Substitutions in an antibody Fv against an FeS cluster biogenesis domain-containing protein

The starting design was an antibody Fv, modelled with both chains resting on its target, an FeS cluster biogenesis domain-containing protein. All structures and binding effects here were computed, not measured.

Target sequence: MDTSVVEKNSTTTTVILTELAAHQVKEAMVLEGAQGQALRVGVKGGGCSGLQYLLDFAETPLEDDLVDEQHGVKLFIDPFSAEQLSGTVIDFVDDLNGTGFKFENPNVSNSCGCGNSCNCG

Starting design: VH: QITLKESGPTLVKPTQTLTLTCTFSGFSLSSPLVEVSWIRQPPGKALEWLASIRRYDRKFNNPSLKSRLTVTKDTSKNQVVLTMTNMDPVDTATYYCARILLLYPGNGSFDVWGQGTLVTVSS VL: DIQMTQSPSSLSTSVGDRVTITCRASQGIDYGLAWYQQKPGKAPKLLIYAASYLKSGVASRFSGSGSGTDFTFTISSLQPEDVATYFCQQSLNYPFTFGQGTKLEIK

Folding the sequences together gives this model.
């Protein structure tokens, strides 16, 4: 009956998008011409914390995607990335020391947490 | 629609200062999500990143040219200005401005480019 | 500075052929690599970012792979409109640096 209950289940929904980050995602969608799409959240191995985080926009989910919605932003997350990103908080930092999306992943011992988008590897 | 366009002199003499203006539309540097950069390409050679600027006047200059480069912005006019001192014939190149969308850490790819302007440095 | 070395510097091949271009970074850059296409007299066009992610609107015959220091760009079946120079770029750290380019021609 209520598909939002499944998508909000803590056992399947592991990425947390803060209200501030969601606002900036919506702004980024305007800048990319992707209004009405979803945020695809992904990860690849080999970053400075052992992972590299990726955000992209997608119109439709892939067959096995986890689908969620937070603060009016639809999220598509592939099963591999969902496992790796369990408990990750996506926040946004905007101050004189750095600006950008920040990923706080509890599954890594030493977060890169890059506030300056071009130097986090 | 997002566009960037370079303007300024196409011919300068050695030792002169080059000033180029990038005028863009479809986004603003009041946004924390964007960075505007200058990149040049000498004829038949590789691209060379020169400088970038973003919100709060946060600036980045290529260290190999640091003392010669100044990048500034006028957010209300949607303009970024590159100033490069002591021009030399080796600085002859097509100069581009381009945008980075700061969507995730370590994303320094240029998703939108201006058409470029050729600047020739000769006596 | 991170130096980017491309191979080959030029390539001449036939329509329908598979094209492979490599790019090597002088130090590890994780997945911070972009590929650009540049046609004569035009600005570069972003094809691939984060080593393997295809930019929206780019044909699926283009692909990228690799991480760390060794990266590969592939055109699965060369088309006439793919005649261009291709560049890699490390996109992780300032100063951003570019490969010298690979000029692709049809024989």
């Amino acid at each position: 009956m209520d598909t939002s209950v499944v998508e909000k289940n803590s056992t399947t929904t592991t990425v947390i998008l803060t209200e501030l980050a969601a606002h900036q995602v919506k702004e980024a969608m305007v800048l990319e011409g992707a209004q009405g799409q979803a945020l695809r959240v992904g990860v690849k191995g080999g970053g400075c914390s052992g992972l590299q985080y990726l955000l992209d926009f997608a119109e439709t989910p892939l067959e096995d995607d986890l689908v969620d919605e937070q603060h009016g932003v639809k999220l598509f997350i592939d099963p591999f990335s969902a496992e790796q990103l369990s408990g990750t908080v996506i926040d946004f930092v905007d101050d004189l020391n750095g600006t950008g999306f920040k990923f706080e992943n509890p599954n890594v011992s030493n977060s890169c947490g890059c506030g300056n988008s071009c130097n986090c590897g | 629609q997002i566009t960037l366009k370079e303007s300024g002199p196409t011919l300068v003499k050695p030792t002169q200062t080059l000033t180029l203006t990038c005028t863009f539309s479809g986004f603003s540097l009041s946004s924390p999500l964007v960075e505007v950069s200058w990149i040049r390409q000498p004829p038949g050679k590789a691209l060379e990143w020169l400088a970038s600027i973003r919100r709060y006047d946060r600036k980045f200059n290529n260290p190999s040219l640091k003392s010669r480069l100044t990048v500034t912005k006028d957010t209300s006019k949607n303009q970024v200005v590159l100033t490069m001192t002591n021009m030399d014939p080796v600085d002859t190149a097509t100069y581009y401005c381009a945008r980075i969308l700061l969507l995730y850490p370590g994303n320094g790819s240029f998703d939108v480019w201006g058409q470029g302007t050729l600047v020739t440095v000769s006596s | 500075d991170i130096q980017m070395t491309q191979s080959p510097s030029s390539l001449s091949t036939s329509v329908g052929d598979r094209v492979t271009i490599t790019c090597r970074a002088s130090q590890g850059i994780d997945y911070g690599l972009a590929w650009y296409q540049q046609k004569p007299g035009k600005a570069p066009k972003l094809l691939i970012y984060a080593a393997s992610y295809l930019k929206s609107g780019v044909a699926s015959r283009f692909s990228g792979s690799g991480s760390g220091t060794d990266f590969t760009f592939t055109i699965s079946s060369l088309q006439p409109e793919d005649v261009a120079t291709y560049f890699c770029q490390q996109s992780l750290n300032y100063p951003f640096t570019f490969g010298q380019g690979t000029k692709l021609e049809i024989k």

Residues were numbered sequentially along each chain, not by an antibody scheme. Heavy-chain Leu33 (CDR-H1) and Leu101 (CDR-H3) lay against the target helix bearing Ala28, Leu31 and Glu32. Further along CDR-H3, Leu103, Tyr104 and Pro105 reached the target's strands, while heavy-chain Arg55 (CDR-H2) formed a salt bridge with target Asp94. The light chain met the target around Lys44, Gln52, Asp56 and Cys118, and its Lys55 paired with target Glu32. Each step was compared with the current lead, initially this design.

1. Light-chain N93Y replaced a CDR-L3 asparagine that only grazed target Cys118. In this variant, predicted binding was about as strong as in the current lead, and the substitution was not kept. The tyrosine lay against target Asn116 and Ser117, and heavy-chain Pro32 and Tyr56 picked up target Thr99. These small polar partners probably offered little hydrophobic surface to bury.

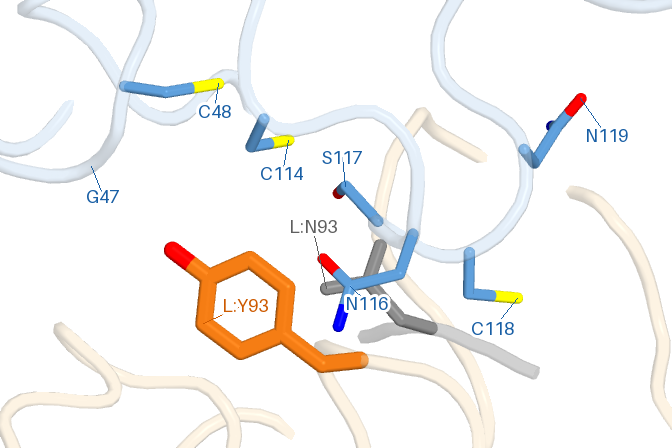
Light-chain N93Y near target Asn116, Ser117 and Cys118, with the old side chain gray, the new one orange and target residues blue. Here and below, any dashes link polar atoms that lie close in one sampled model; the description keeps to bonds found in a majority of the models.

2. Heavy-chain L103F changed a CDR-H3 leucine that rested on target Phe57. Predicted affinity was higher, and the variant became the current lead. The phenylalanine reached target Ala28, Leu39, Leu55, Asp56, Phe57 and Phe101. Heavy-chain Pro105 gained target Tyr53 and Leu55, while heavy-chain Leu33 and Tyr104 lost target Phe101 and Leu54, respectively. The larger, flat ring appeared to fill a mostly hydrophobic pocket between helix and strands that leucine had only partly occupied.

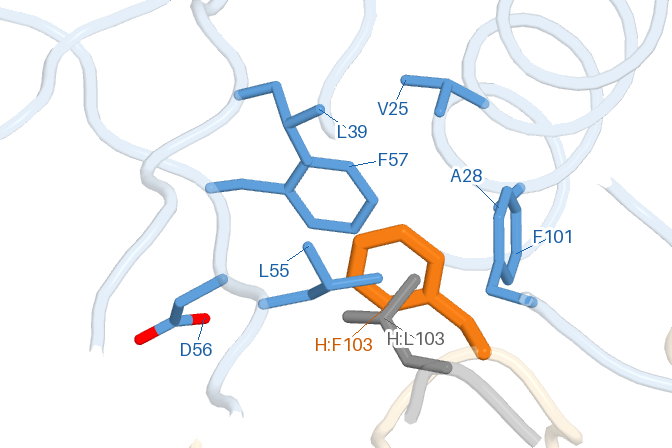
Heavy-chain L103F among target Ala28, Leu39, Leu55, Phe57 and Phe101.

3. Light-chain S52Y replaced a CDR-L2 serine that was hydrogen-bonded to target Lys44. Adopting it was predicted to bring no real change in binding, so serine stayed. The tyrosine leaned against the same lysine without the hydrogen bond, and heavy-chain Val34 gained target Leu31. The added packing may have roughly repaid the lost polar contact.

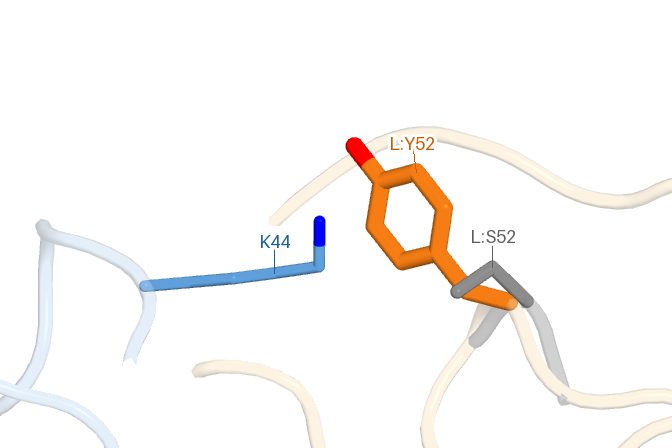
Light-chain S52Y beside target Lys44.

4. Heavy-chain P105H altered the CDR-H3 proline that sat against target Tyr53, Leu55 and Phe103. The modelled complex was likely looser than with the current lead, and proline was retained. Histidine merely brushed target Tyr53. Heavy-chain Leu33 lost target Gln24, and the light chain lost hydrogen bonds to target Lys44 and Gly45. Proline's compact ring probably both suited this hydrophobic patch and held the loop in shape.

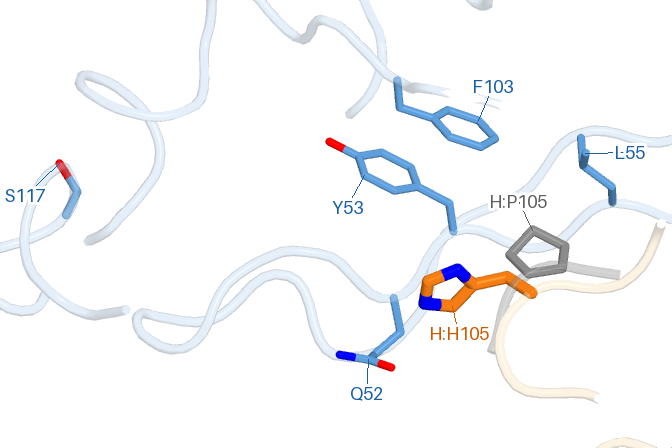
Heavy-chain P105H near target Tyr53, Leu55 and Phe103.

5. Heavy-chain F103I exchanged the ring lodged among target Ala28, Leu39, Leu55, Asp56, Phe57 and Phe101 for a branched side chain. The modelled complex suggested much looser binding, and the substitution was dropped. Isoleucine held on to target Ala28, Phe57 and Phe101 but missed the rest. Hydrophobicity alone seemed insufficient without the ring's reach and shape.

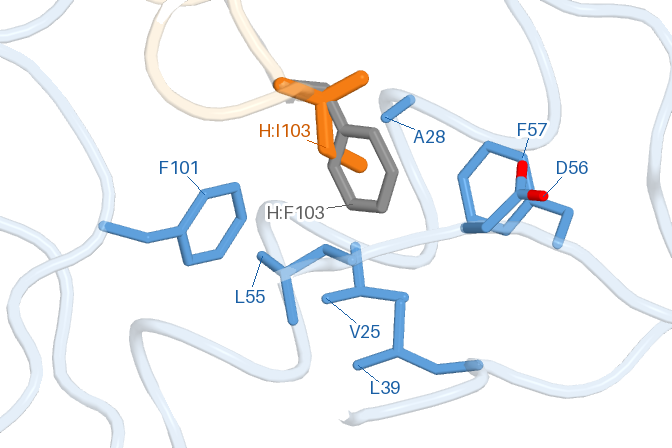
Heavy-chain F103I among target Ala28, Leu39, Leu55, Phe57 and Phe101.

6. Heavy-chain L101H replaced the CDR-H3 leucine lying across target Leu31 and Glu32. The model indicated a greatly weakened interface, so leucine stayed. Histidine touched both residues and added a hydrogen bond to target Glu32, but that glutamate lost its salt bridge to light-chain Lys55, and heavy-chain Leu33 lost target Gln24. The new bond apparently could not make up for a poorer nonpolar fit and the disturbed contacts around it.

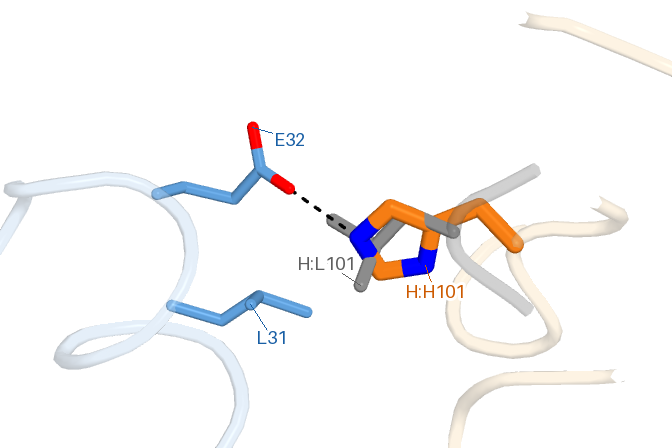
Heavy-chain L101H beside target Leu31 and Glu32.

7. Heavy-chain G106L added a side chain to a CDR-H3 glycine that skimmed target Gln52 and Cys118. In this variant, computed binding was far weaker than in the current lead, and glycine was kept. The binder shifted on the target, leaving the leucine in only faint contact with target Glu32. Despite some new packing elsewhere, heavy-chain Pro105 came off target Tyr53 and Leu55, and heavy-chain Phe103 off target Asp56. The loop probably needed glycine's small size or backbone freedom to seat these neighbours.

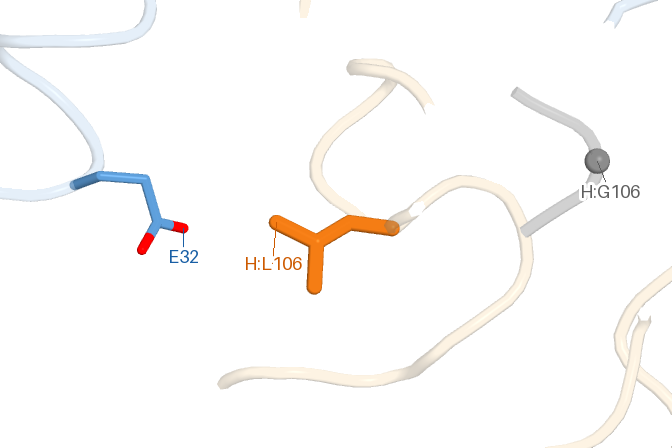
Heavy-chain G106L near target Glu32, with the old binder laid onto the new pose.

8. Heavy-chain G108N changed another CDR-H3 glycine, one with no lasting target contact. Predicted affinity was higher, and this variant, which also carried L103F, became the current lead. Asparagine made no lasting contact either. Heavy-chain Val34 gained target Leu31, and light-chain Tyr31 lost its hydrogen bond to the backbone of target Gly45. The contacts did not explain the gain, although a less flexible loop was one possibility.

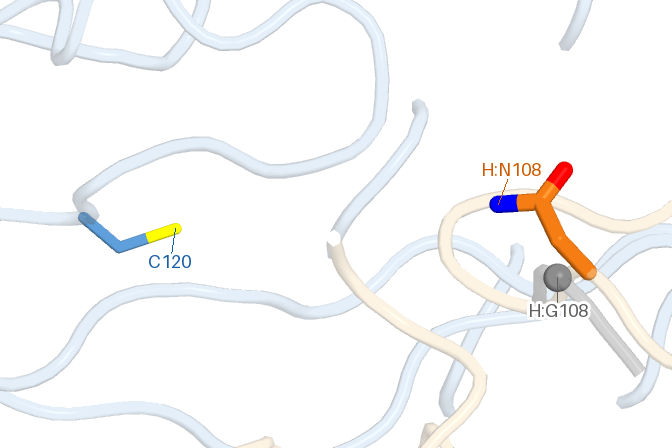
Heavy-chain G108N with target Cys120.

9. Heavy-chain Y104T replaced a CDR-H3 tyrosine that lightly touched target Glu32, Leu55, Asp56 and Phe57. The expected result was a loss of binding, and it was not adopted. Threonine did form a hydrogen bond to the backbone of target Leu55, so the contacts gave no clear explanation. The tyrosine's bulk may have sheltered the neighbouring pocket or supported the loop.

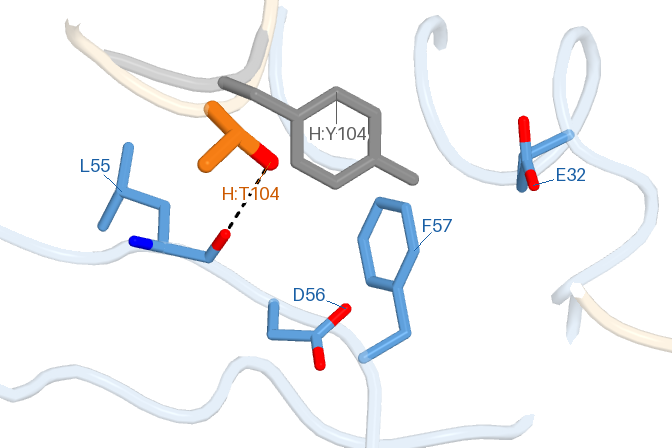
Heavy-chain Y104T near target Glu32, Leu55, Asp56 and Phe57.

10. Heavy-chain R54L removed the charge of a CDR-H2 arginine that just reached target Thr99. The modelled complex was likely about as tight as with the current lead, which stood. Leucine found no stable partner on the target, suggesting that this peripheral position contributed little with either side chain.

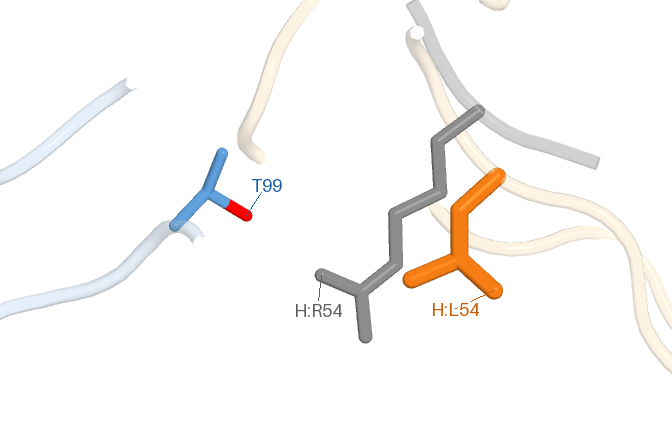
Heavy-chain R54L near target Thr99.

11. Heavy-chain F103Y added a hydroxyl to the ring in the pocket lined by target Leu39, Leu55 and Phe57. The modelled complex suggested looser binding, so phenylalanine remained. The binder moved, and the tyrosine lay against target Ala28 and Glu32, with a hydrogen bond to that glutamate and a backbone-to-backbone one to target Phe101. Heavy-chain Arg58 took over from Arg55 in pairing with target Asp94, and heavy-chain Arg99 lost its bond to the backbone of target Leu31. The pocket probably had neither room nor a polar partner for the hydroxyl.

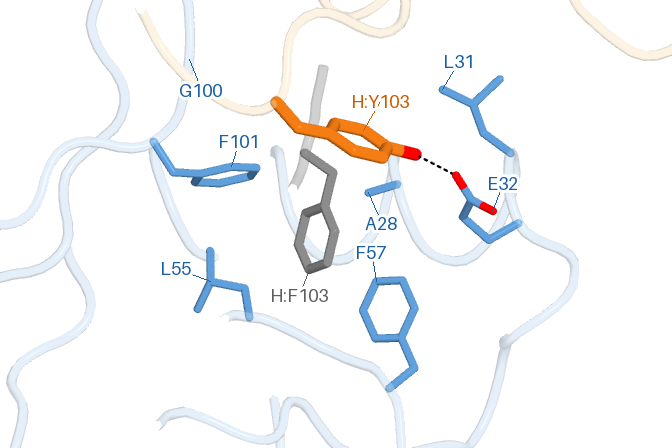
Heavy-chain F103Y near target Ala28, Glu32, Phe57 and Phe101.

12. Heavy-chain Y56H changed a CDR-H2 tyrosine resting on target Asp94. The model left the interface about as strong as before, and the current lead was retained. Histidine made a hydrogen bond to the same aspartate, apparently an even exchange for the tyrosine's packing.

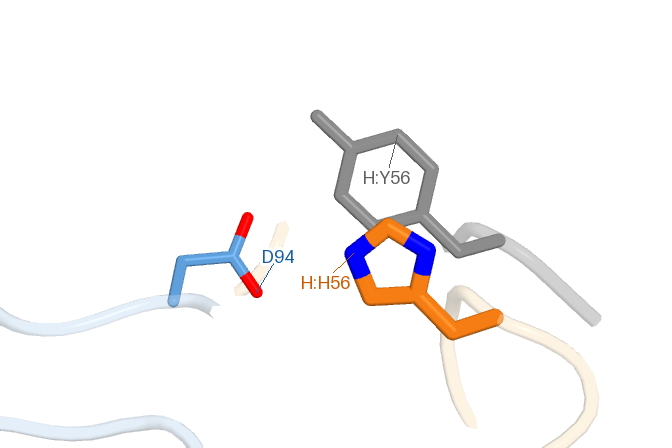
Heavy-chain Y56H beside target Asp94.

13. Heavy-chain L101K put a positive charge where leucine touched target Leu31 and Glu32. In this variant, predicted binding was far weaker, and the substitution was discarded. Lysine formed a salt bridge with target Glu32 but let go of Leu31. Heavy-chain Arg99 lost its hydrogen bond to target Leu31, and heavy-chain Phe103 lost target Leu39 and Asp56. As with histidine, engaging the glutamate seemed worth less than leucine's nonpolar fit against the helix.

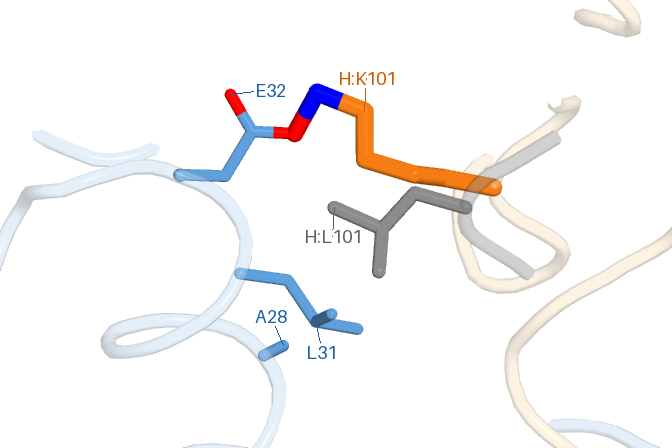
Heavy-chain L101K near target Ala28, Leu31 and Glu32.

14. Light-chain Y49N shortened a framework residue that was hydrogen-bonded to target Asp56. Computed affinity was similar, and tyrosine stayed. Asparagine made no persistent target contact, while heavy-chain Tyr104 gained a hydrogen bond to target Glu32. Either the original bond was worth little, or the new one may have offset its loss.

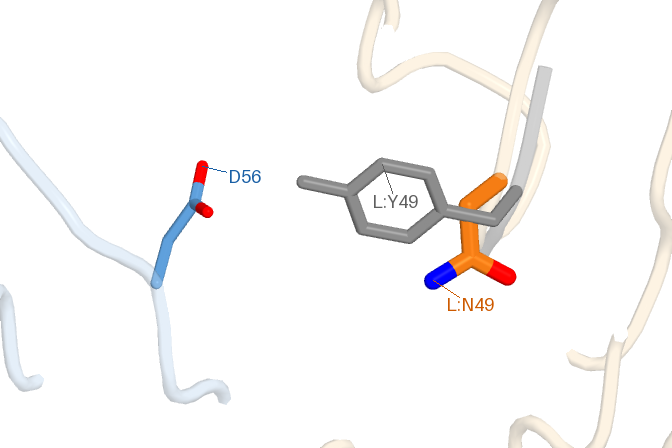
Light-chain Y49N near target Asp56.

15. Heavy-chain F103L restored the starting residue, now alongside G108N, in place of the ring spanning the pocket from target Ala28 to Phe57. The predicted result was a large loss of binding, and the current lead stood. Leucine kept only target Phe101, and heavy-chain Pro105 lost target Tyr53, although heavy-chain Tyr104 gained target Leu55. As with isoleucine, an underfilled pocket was the likely cause.

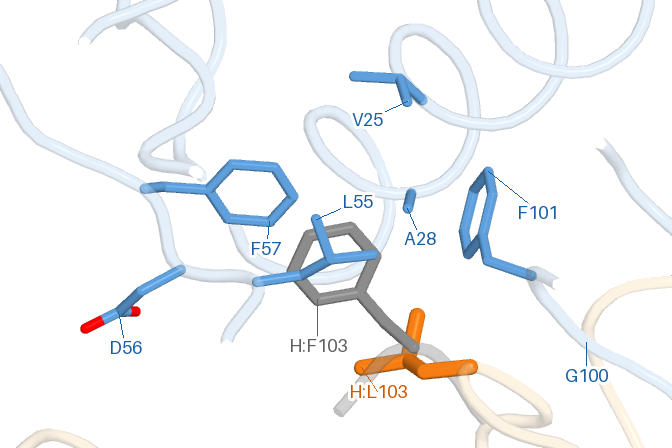
Heavy-chain F103L among target Ala28, Leu55, Phe57 and Phe101.

16. Light-chain Y31T replaced a CDR-L1 tyrosine lying against target Lys44 and Gln52. The modelled complex was likely no tighter or looser, and the substitution was not carried forward. Threonine kept target Lys44 but not Gln52, and heavy-chain Tyr104 gained target Asp56. A large ring seemed unnecessary on this polar surface.

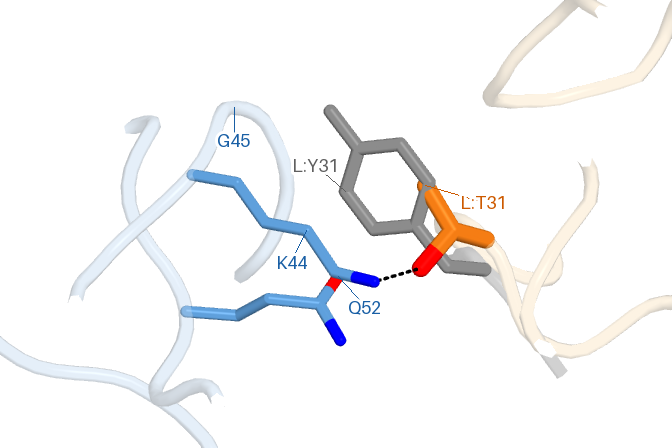
Light-chain Y31T near target Lys44, Gly45 and Gln52.

The best design overall carried heavy-chain L103F and G108N. It was predicted to bind far better than the starting design, and its interface was modelled with confidence.

Final design: VH: QITLKESGPTLVKPTQTLTLTCTFSGFSLSSPLVEVSWIRQPPGKALEWLASIRRYDRKFNNPSLKSRLTVTKDTSKNQVVLTMTNMDPVDTATYYCARILLFYPGNNSFDVWGQGTLVTVSS VL: DIQMTQSPSSLSTSVGDRVTITCRASQGIDYGLAWYQQKPGKAPKLLIYAASYLKSGVASRFSGSGSGTDFTFTISSLQPEDVATYFCQQSLNYPFTFGQGTKLEIK

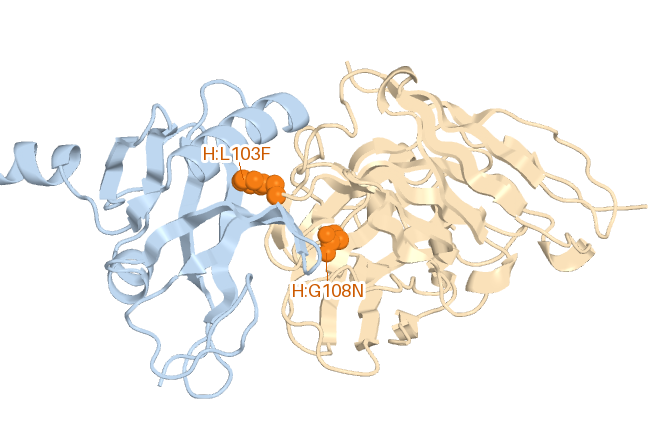
The whole final complex, with the target pale blue, the binder pale orange and the side chains changed by heavy-chain L103F and G108N as orange spheres.

Against this target, the predictions favored a closely fitted, hydrophobic CDR-H3. Heavy-chain position 103 did best with phenylalanine in the pocket between helix and strands, position 101 with leucine against target Leu31 and Glu32, and position 105 with proline on target Tyr53, Leu55 and Phe103. In the same loop they preferred Tyr104, Gly106 and Asn108, which touched the target little and may have acted through loop shape. Heavy-chain positions 54 and 56 and light-chain positions 31, 49, 52 and 93 each tolerated the one alternative tried, without predicted gain.

The changes to avoid, by these predictions, were all in heavy-chain CDR-H3: a smaller aliphatic residue or an added hydroxyl at 103, a polar or charged residue at 101, threonine at 104, histidine at 105 and bulk at 106. Filling the target's hydrophobic pocket improved modelled binding, whereas new hydrogen bonds or salt bridges from a substituted residue did not.